The target is a DUF1830 domain-containing protein from Cyanobacteriota, and the binder is an antibody Fv, a heavy-chain and a light-chain variable domain. Residues are numbered sequentially along each chain.

Target sequence: MDLELSYKRYQLDIPRGIWQEFFAQLTDEHRGRLITVKQLDQELGDFNVLCQKPLFSITYDQPDHSNDLMVTVNRFLGTREAVYAHRIVSPQAVSIVTDEDGAIQSCTITDEDYAQTVISFQFQRLSPPGGF

Starting design: VH: EVQLQQSGAELVKPGASVKLSCTASGFIFRLYAIHWVKQRPEQGLEWIGRINDKLDILKYDPKFQGKATITADTSSNTAYLQLSSLTSEDTAVYYCARYAYLRYWGQGTTLTVSS VL: DIVLTQSQKFMSTSVGDRVSVTCKASQNIRNDLAWYQQKPGQSPKALIYSATFRSSGVPDRFTGSGSGTDFTLTISNVQSEDLAEYFCQQDYAVPFTFGGGTKLEIK

Structure prediction before any mutation:
Amino acid sequence: MDLELSYKRYQLDIPRGIWQEFFAQLTDEHRGRLITVKQLDQELGDFNVLCQKPLFSITYDQPDHSNDLMVTVNRFLGTREAVYAHRIVSPQAVSIVTDEDGAIQSCTITDEDYAQTVISFQFQRLSPPGGF
Amino acid sequence: EVQLQQSGAELVKPGASVKLSCTASGFIFRLYAIHWVKQRPEQGLEWIGRINDKLDILKYDPKFQGKATITADTSSNTAYLQLSSLTSEDTAVYYCARYAYLRYWGQGTTLTVSS
Amino acid sequence: DIVLTQSQKFMSTSVGDRVSVTCKASQNIRNDLAWYQQKPGQSPKALIYSATFRSSGVPDRFTGSGSGTDFTLTISNVQSEDLAEYFCQQDYAVPFTFGGGTKLEIK
């Protein structure tokens, strides 16, 4: 009997029209949760921009303003002020990886130059993620 | 704020059907699964099933196959639990809950099946 | 189906005490176990998810431990408002199942 059914992961594209609401809700539900932010570069490979930092906010500023995403973190769990921000300019696509209940595992933002920023939320289940 | 508002108490006769509702606010409804849970005082909590409308996932405990029908209407942010061929064993409080880890629960709907 | 057994149906304790509620799974469920508190007349409230992680707003005196088949919810420095029934629940495999509950009484 294959028990992998509880480990299924789903990739979803988030439509641009709901990005602002989506990231506001994601922030509210995960503030303080440890995140890792990676930048994917075809030539240099993966590298961490932020490693295991408490999430403060993720915000999308609409195209008629700066048209960027800002990921901000606190220095330590329990502080109330952001101490670092990572800016993603001109995002083109947002996708997430979830389980069957919609619990987020990661969020990938692709910019106009096709560079990818991957926000990983601290994995809390012991089972490995499916083949990502 | 995340809220799940359930429909009011129901008193119904055996053999009838009933449709319970659970209306969500404070989150993007279509991105999350809604679960239904039955509670009877001496039998505890029983998971009925879940629906994730965006992922097109609908799953039931086999004990509730044919008894329960779970649906969702994303335009009204509402999930439904329909119970058919009601018997006294269906008398219970029914909860809706939103994942993750069923963090958000509705207030419950009391269903009484009585002649 | 995965059976969750809470061997103690009732437990009695005093304010300030430390109490442990146990849950045993019929098979390995890794850390895919949650704990809920249900006070009289109220909906269940999530306390712990993934065996050890505290839900937002839950006091530090509630801690979860265990993995595999043996799980424990520990309440340190018990308070009068902790009068409730406590349920474990597995989300390892469908159908999801709950333990039978442990009613905690405060002397």
């Amino acid at each position: 009997m294959d028990l992998e059914l509880s480990y299924k992961r789903y990739q979803l594209d988030i439509p641009r029209g709901i990005w602002q609401e989506f990231f506001a809700q994601l922030t509210d539900e995960h503030r303080g949760r440890l995140i890792t932010v990676k930048q994917l570069d075809q030539e240099l490979g993966d590298f961490n921009v932020l490693c295991q930092k408490p999430l403060f906010s993720i915000t999308y500023d609409q195209p008629d303003h700066s048209n960027d995403l800002m990921v901000t973190v606190n220095r330590f769990l329990g502080t109330r002020e952001a101490v670092y921000a990572h800016r993603i300019v001109s995002p083109q696509a947002v996708s997430i990886v979830t389980d069957e209940d919609g619990a987020i595992q990661s969020c990938t933002i692709t910019d106009e130059d096709y560079a990818q920023t991957v926000i990983s939320f601290q994995f809390q289940r012991l089972s490995p993620p499916g083949g990502f | 704020e995340v809220q799940l508002q359930q429909s009011g108490a129901e008193l119904v006769k055996p053999g009838a059907s009933v449709k319970l509702s659970c209306t969500a606010s404070g989150f993007i409804f279509r991105l999350y699964a809604i679960h239904w849970v039955k509670q009877r005082p001496e039998q505890g909590l029983e998971w009925i099933g879940r629906i994730n409308d965006k992922l097109d996932i609908l799953k039931y405990d086999p004990k509730f196959q044919g008894k329960a029908t779970i649906t969702a209407d994303t335009s009204s942010n509402t999930a439904y639990l329909q119970l058919s061929s009601l018997t006294s064993e269906d008398t219970a409080v029914y909860y809706c809950a939103r994942y993750a880890y069923l963090r958000y629960w509705g207030q419950g709907t009391t269903l009484t099946v009585s002649s | 189906d995965i059976v969750l057994t809470q061997s103690q149906k009732f437990m009695s304790t005093s304010v300030g005490d430390r109490v442990s509620v146990t849950c045993k799974a019929s098979q390995n469920i890794r850390n895919d176990l949650a704990w809920y508190q249900q006070k009289p007349g109220q909906s269940p409230k999530a306390l712990i998810y993934s065996a050890t992680f505290r839900s937002s707003g839950v006091p530090d005196r509630f801690t979860g431990s265990g993995s595999g088949t043996d799980f424990t919810l520990t309440i340190s420095n018990v308070q009068s408002e902790d009068l409730a029934e406590y349920f474990c629940q597995q989300d390892y495999a469908v159908p999801f199942t709950f333990g039978g509950g442990t009613k905690l009484e405060i002397k």

In its modelled pose, the starting design spans several patches of the target. Heavy-chain I28 and L31 rest against helix residue F22, while heavy-chain R50 forms salt bridges with E100 and D101 in an acidic loop. The light chain covers another loop, where its N31 bonds to the backbone of Q124 and L126 and its D32 and D91 pair with R125. Every structure here is computed, and so is every verdict on binding: a model scores predicted interfaces, and nothing has been measured in a laboratory.

Problem: Heavy-chain A100, in CDR-H3, only just reaches target A103. Does a larger greasy side chain help? The trial makes the substitution A100→L.

Solution: The prediction shows essentially no change, so the starting design remains the best design so far. L100 does lie against A103, and heavy-chain K59 gains a salt bridge with target E4. The contacts don't explain why these additions bring no predicted benefit.

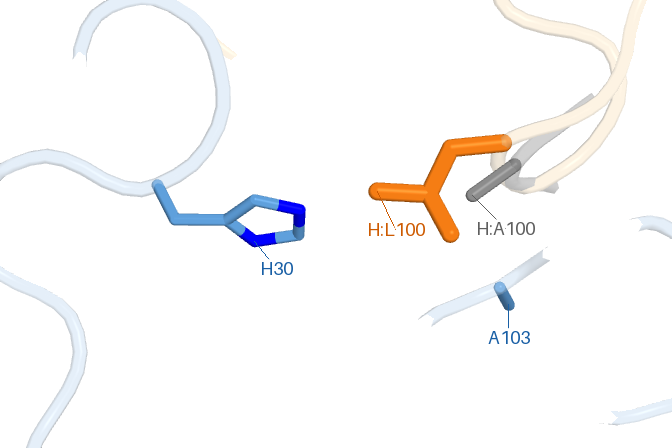
Heavy-chain A100→L near target H30 and A103, with the old side chain in gray, the new one in orange and the target's residues in blue. In every panel, a dashed line is a polar contact in that particular model; the discussion ignores those that don't recur across predictions.

Problem: Next to it, heavy-chain Y99 packs against target D101. What happens when the aromatic ring gives way to an acid, Y99→E?

Solution: The variant comes out far behind in the prediction and is set aside. The model finds no placement it trusts, so there are no new contacts to read. A likely reason is charge: E99 would put a negative group beside the negative D101.

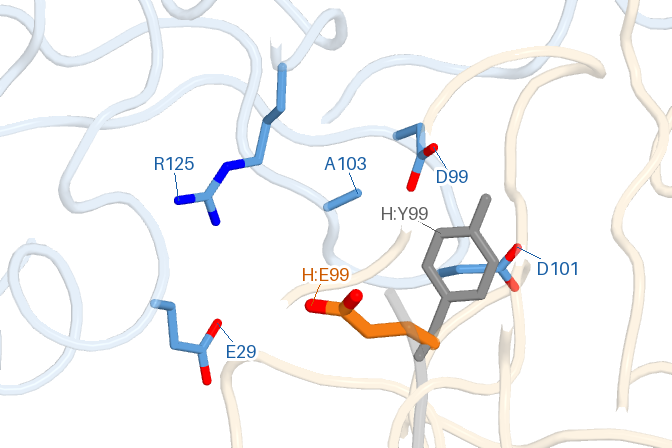
Heavy-chain Y99→E, shown with target E29, D99, D101, A103 and R125.

Problem: Heavy-chain I57, in CDR-H2, packs on target Y10 and E100. Can a side chain that is able to hydrogen-bond do more there? The substitution is I57→E.

Solution: This one is predicted to bind worse, and I57 stays. E57 still packs on Y10 and E100 and even gains a hydrogen bond to Y10. The probable cost is placing an acid against the acidic E100.

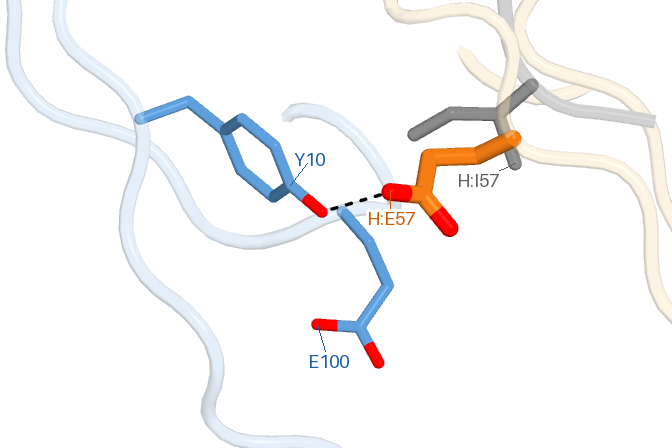
Heavy-chain I57→E beside target Y10 and E100.

Problem: Two CDR-H1 residues meet target D101: heavy-chain A33 packs on it and shares a backbone-to-backbone hydrogen bond, while H35 bonds to it through its side chain. How does the site take A33→Y together with H35→N?

Solution: The pair is expected to reduce affinity severely, and neither substitution is kept. No dependable pose emerges. The bulk of tyrosine in place of a tiny alanine may be too much for this spot, but the trial cannot separate the two changes.

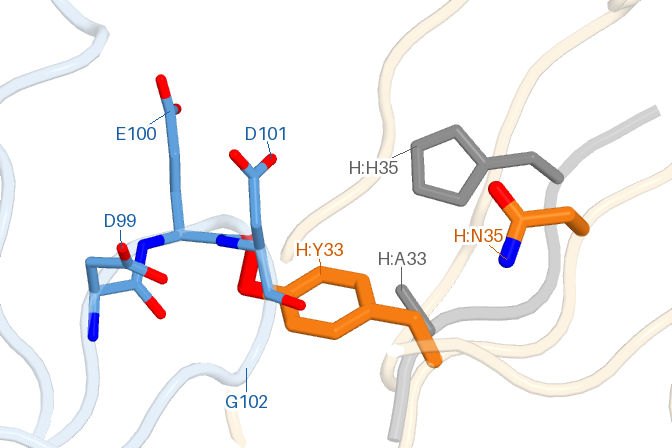
Heavy-chain A33→Y and H35→N, with target D99, E100, D101 and G102.

Problem: Heavy-chain Y32 packs on target Q25 and hydrogen-bonds to it. Would a bigger aromatic ring, Y32→W, serve better?

Solution: W32 comes out behind in the prediction, so the best design so far is unchanged. The hydrogen bond to Q25 survives, but the packing on Q25 goes, and the whole pose shifts. Tryptophan's extra size is a plausible cause.

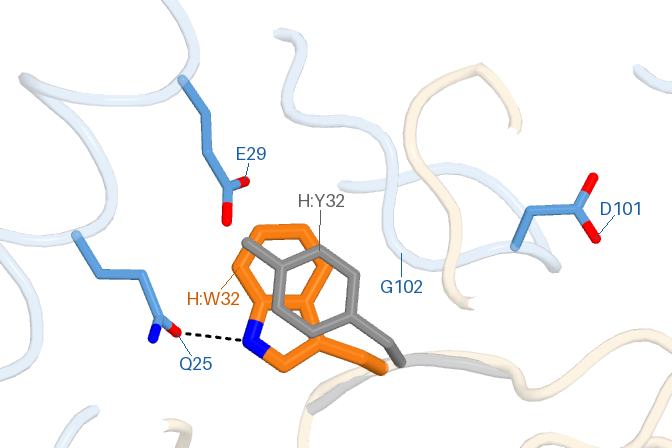
Heavy-chain Y32→W, with target Q25, E29, D101 and G102.

Problem: Heavy-chain R50 packs on target E100 and D101 and forms salt bridges with both. How much rides on that charge? The substitution R50→A removes it.

Solution: A great deal, according to the model: the variant is predicted to bind far worse, and R50 stays. No reliable pose is found. Alanine can neither balance the two acids nor reach as far, which probably accounts for the drop.

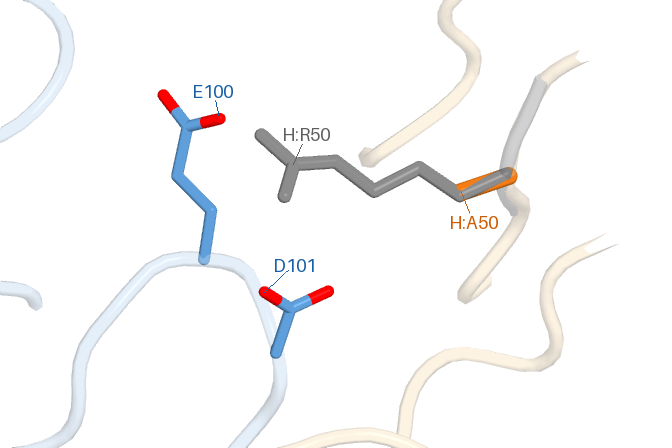
Heavy-chain R50→A, laid onto the earlier design's pose, with target E100 and D101.

Problem: Heavy-chain Y32 bonds to and packs on target Q25, and Y99 packs on D101. Can both tyrosines be replaced at once, with Y32→L and Y99→K?

Solution: The double variant falls far behind in the prediction and is dropped. Again the model offers no pose worth trusting. Leucine has no side-chain group to hydrogen-bond with Q25, which may contribute, though the share of each substitution remains unknown.

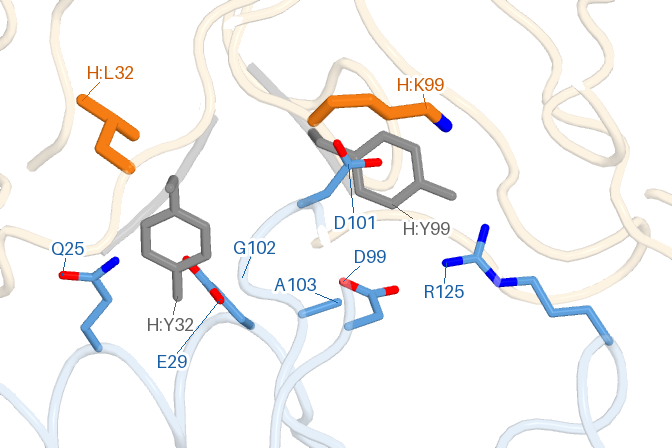
Heavy-chain Y32→L and Y99→K, with target Q25, E29, D99, D101, G102, A103 and R125.

Problem: Heavy-chain I28 nestles against target I18, E21 and F22, and its backbone bonds to Q25. Does a longer, more flexible hydrophobic side chain, I28→M, fit as well?

Solution: It is predicted to bind worse, so I28 is retained. M28 keeps only the contact with I18, losing E21, F22 and the backbone bond to Q25. The branched isoleucine probably suits this greasy patch better than the flexible methionine.

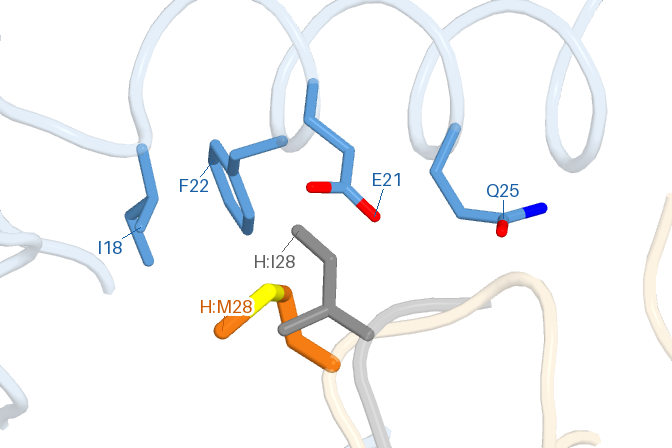
Heavy-chain I28→M against target I18, E21, F22 and Q25.

Problem: The side chain of heavy-chain N52 hydrogen-bonds to the backbone of target E100. Can a smaller polar residue, N52→T, do the same job?

Solution: Affinity is expected to drop, and N52 stays in place. T52 actually keeps the bond to the E100 backbone. Away from the site, light-chain Y49 loses its hydrogen bond to target Q124, but the contacts give no clear reason for the result.

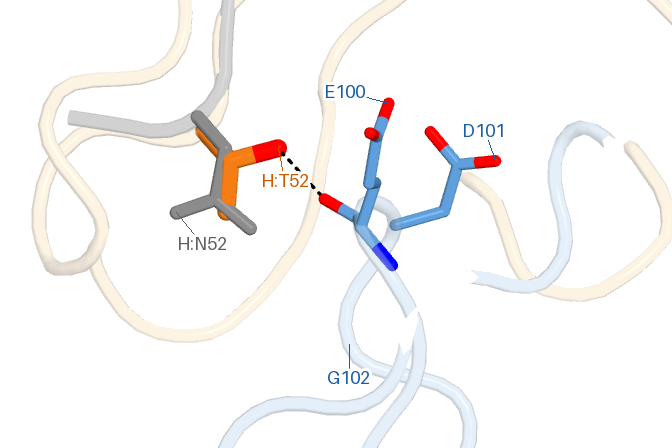
Heavy-chain N52→T, with target E100, D101 and G102.

Problem: Light-chain Y49, a framework residue, packs on target Q124 and hydrogen-bonds to it. What if a smaller ring takes its place, Y49→H?

Solution: This variant comes out ahead in the prediction and becomes the best design so far. Oddly, H49 scarcely meets Q124. Heavy-chain K59 now forms a salt bridge with target E4, but that same bridge appeared with A100→L and Y32→W without a predicted gain, so the cause stays open.

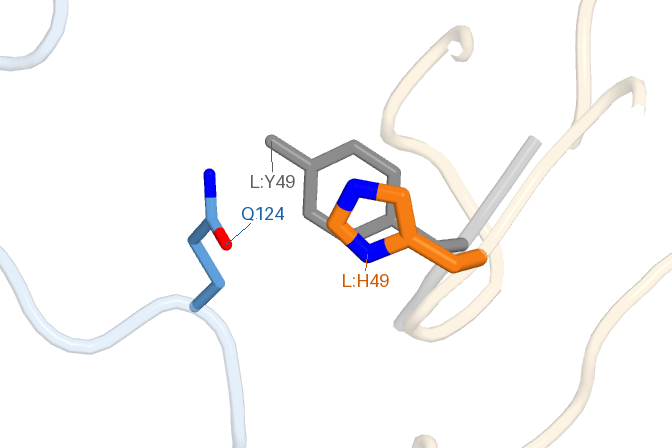
Light-chain Y49→H, with target Q124.

Problem: With H49 in place, heavy-chain Y32 hydrogen-bonds to target Q25 and E29 and packs on G102. Is a positive charge near E29 an improvement? The substitution is Y32→K.

Solution: The model expects much weaker binding, and Y32 is kept. K32 does form a salt bridge with E29 and still packs on G102. Yet the pose shifts, and neighboring I28 lets go of I18, E21 and F22, a loss of hydrophobic contact that may outweigh the new charge pair.

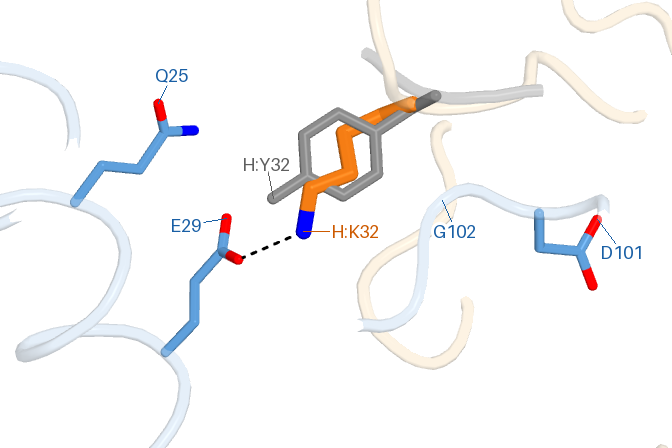
Heavy-chain Y32→K, with target Q25, E29, D101 and G102.

Problem: Heavy-chain R30, in CDR-H1, hardly touches target I18. Would an aromatic residue make more of the position, as R30→F?

Solution: Yes, in the model's view: the variant is predicted to bind better and is carried forward as the best design so far. F30 packs on target L12 and I18, while heavy-chain L55 gives up its contact with E100. A greasy ring among greasy neighbors is the likely benefit.

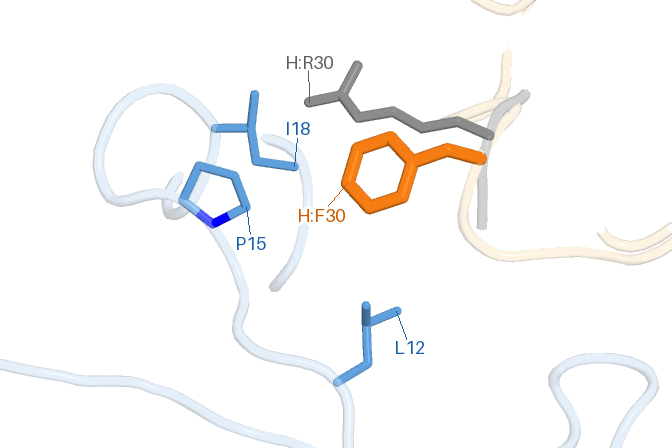
Heavy-chain R30→F, with target L12, P15 and I18.

Problem: Heavy-chain N52 still bonds to the backbone of target E100, and Y99 still packs on D101. What do a long basic side chain and a plain hydrophobic one do here, with N52→R and Y99→L together?

Solution: The pair is expected to enhance affinity, and both substitutions join the best design so far. R52 bonds to T98 and to the backbone of D99 and E100, and packs on D101, whereas L99 makes only slight contact with D101. Arginine's reach and positive charge suit this acidic loop, but the trial does not show what each change contributes.

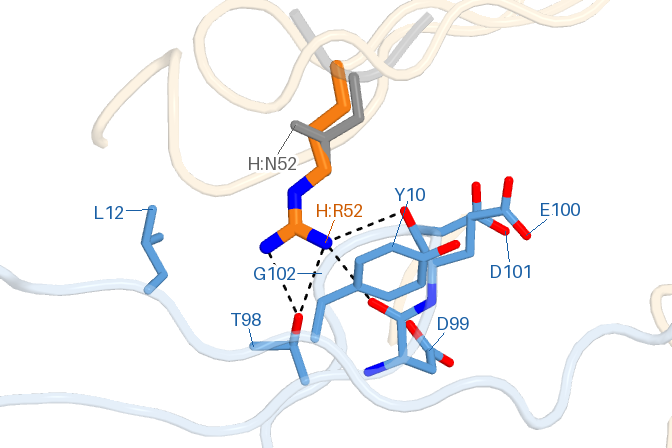
Heavy-chain N52→R, with target Y10, L12, T98, D99, E100, D101 and G102.

Problem: Light-chain R30 packs on target L126, P128 and P129. Does the other common basic residue, R30→K, do as well?

Solution: The two are predicted to be about level, so R30 stays. K30 packs on L126, S127 and P129 and bonds to the backbone of S127, while light-chain I2 loses its contact with target L3. Similar charge and length may explain the near tie.

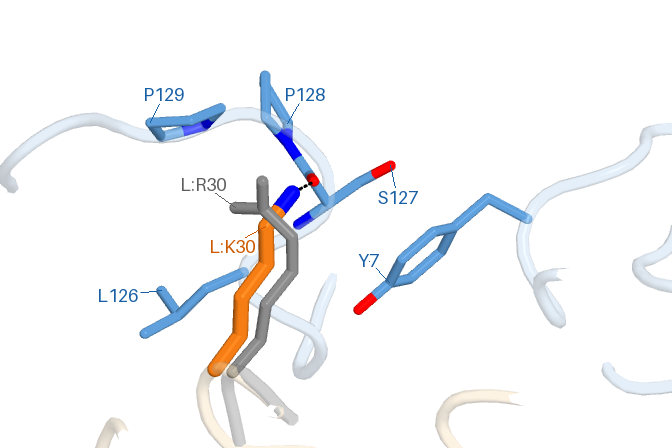
Light-chain R30→K, with target Y7, L126, S127, P128 and P129.

The overall best is therefore the design carrying light-chain Y49→H and heavy-chain R30→F, N52→R and Y99→L. It is predicted to bind far better than the starting design, with a confidently modelled interface.

Final design: VH: EVQLQQSGAELVKPGASVKLSCTASGFIFFLYAIHWVKQRPEQGLEWIGRIRDKLDILKYDPKFQGKATITADTSSNTAYLQLSSLTSEDTAVYYCARLAYLRYWGQGTTLTVSS VL: DIVLTQSQKFMSTSVGDRVSVTCKASQNIRNDLAWYQQKPGQSPKALIHSATFRSSGVPDRFTGSGSGTDFTLTISNVQSEDLAEYFCQQDYAVPFTFGGGTKLEIK

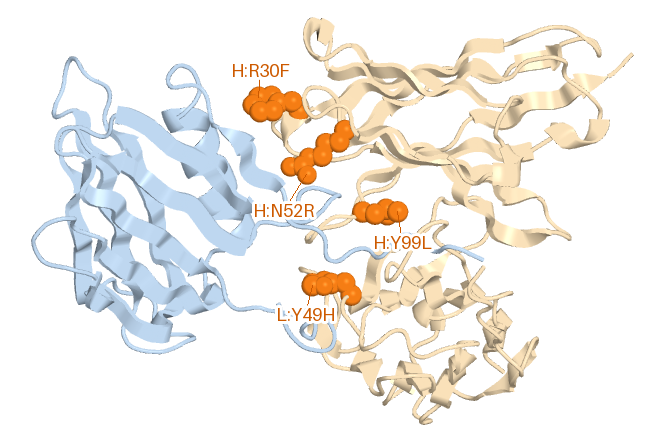
The whole final complex, with the target in pale blue, the binder in pale orange and the side chains that differ from the start as orange spheres.

What does this target want from a binder? Above all, the predictions favor positive charge facing the acidic loop from D99 to D101. Heavy-chain R50 looks essential, and R52 looks helpful, though it was tried only alongside Y99→L. Acids fare poorly here, at heavy-chain 57 and especially at 99. Position 99 appears to accept leucine, at least beside R52.

The second need is a hydrophobic face on CDR-H1. Isoleucine at heavy-chain 28 is favored over methionine against I18 and F22, and phenylalanine at 30 over arginine against L12 and I18. Between these patches, heavy-chain 32 is best left as tyrosine: tryptophan and lysine both fall behind, as does leucine when paired with Y99→K. Keeping A33 and H35 together is the safer choice, since they were changed only as a pair.

On the light chain, histidine is favored over tyrosine at 49 for reasons the contacts leave unclear, and either basic residue seems to serve at 30. One caution runs through all of this: a new bond alone does not ensure a better prediction, as E57 and K32 both show.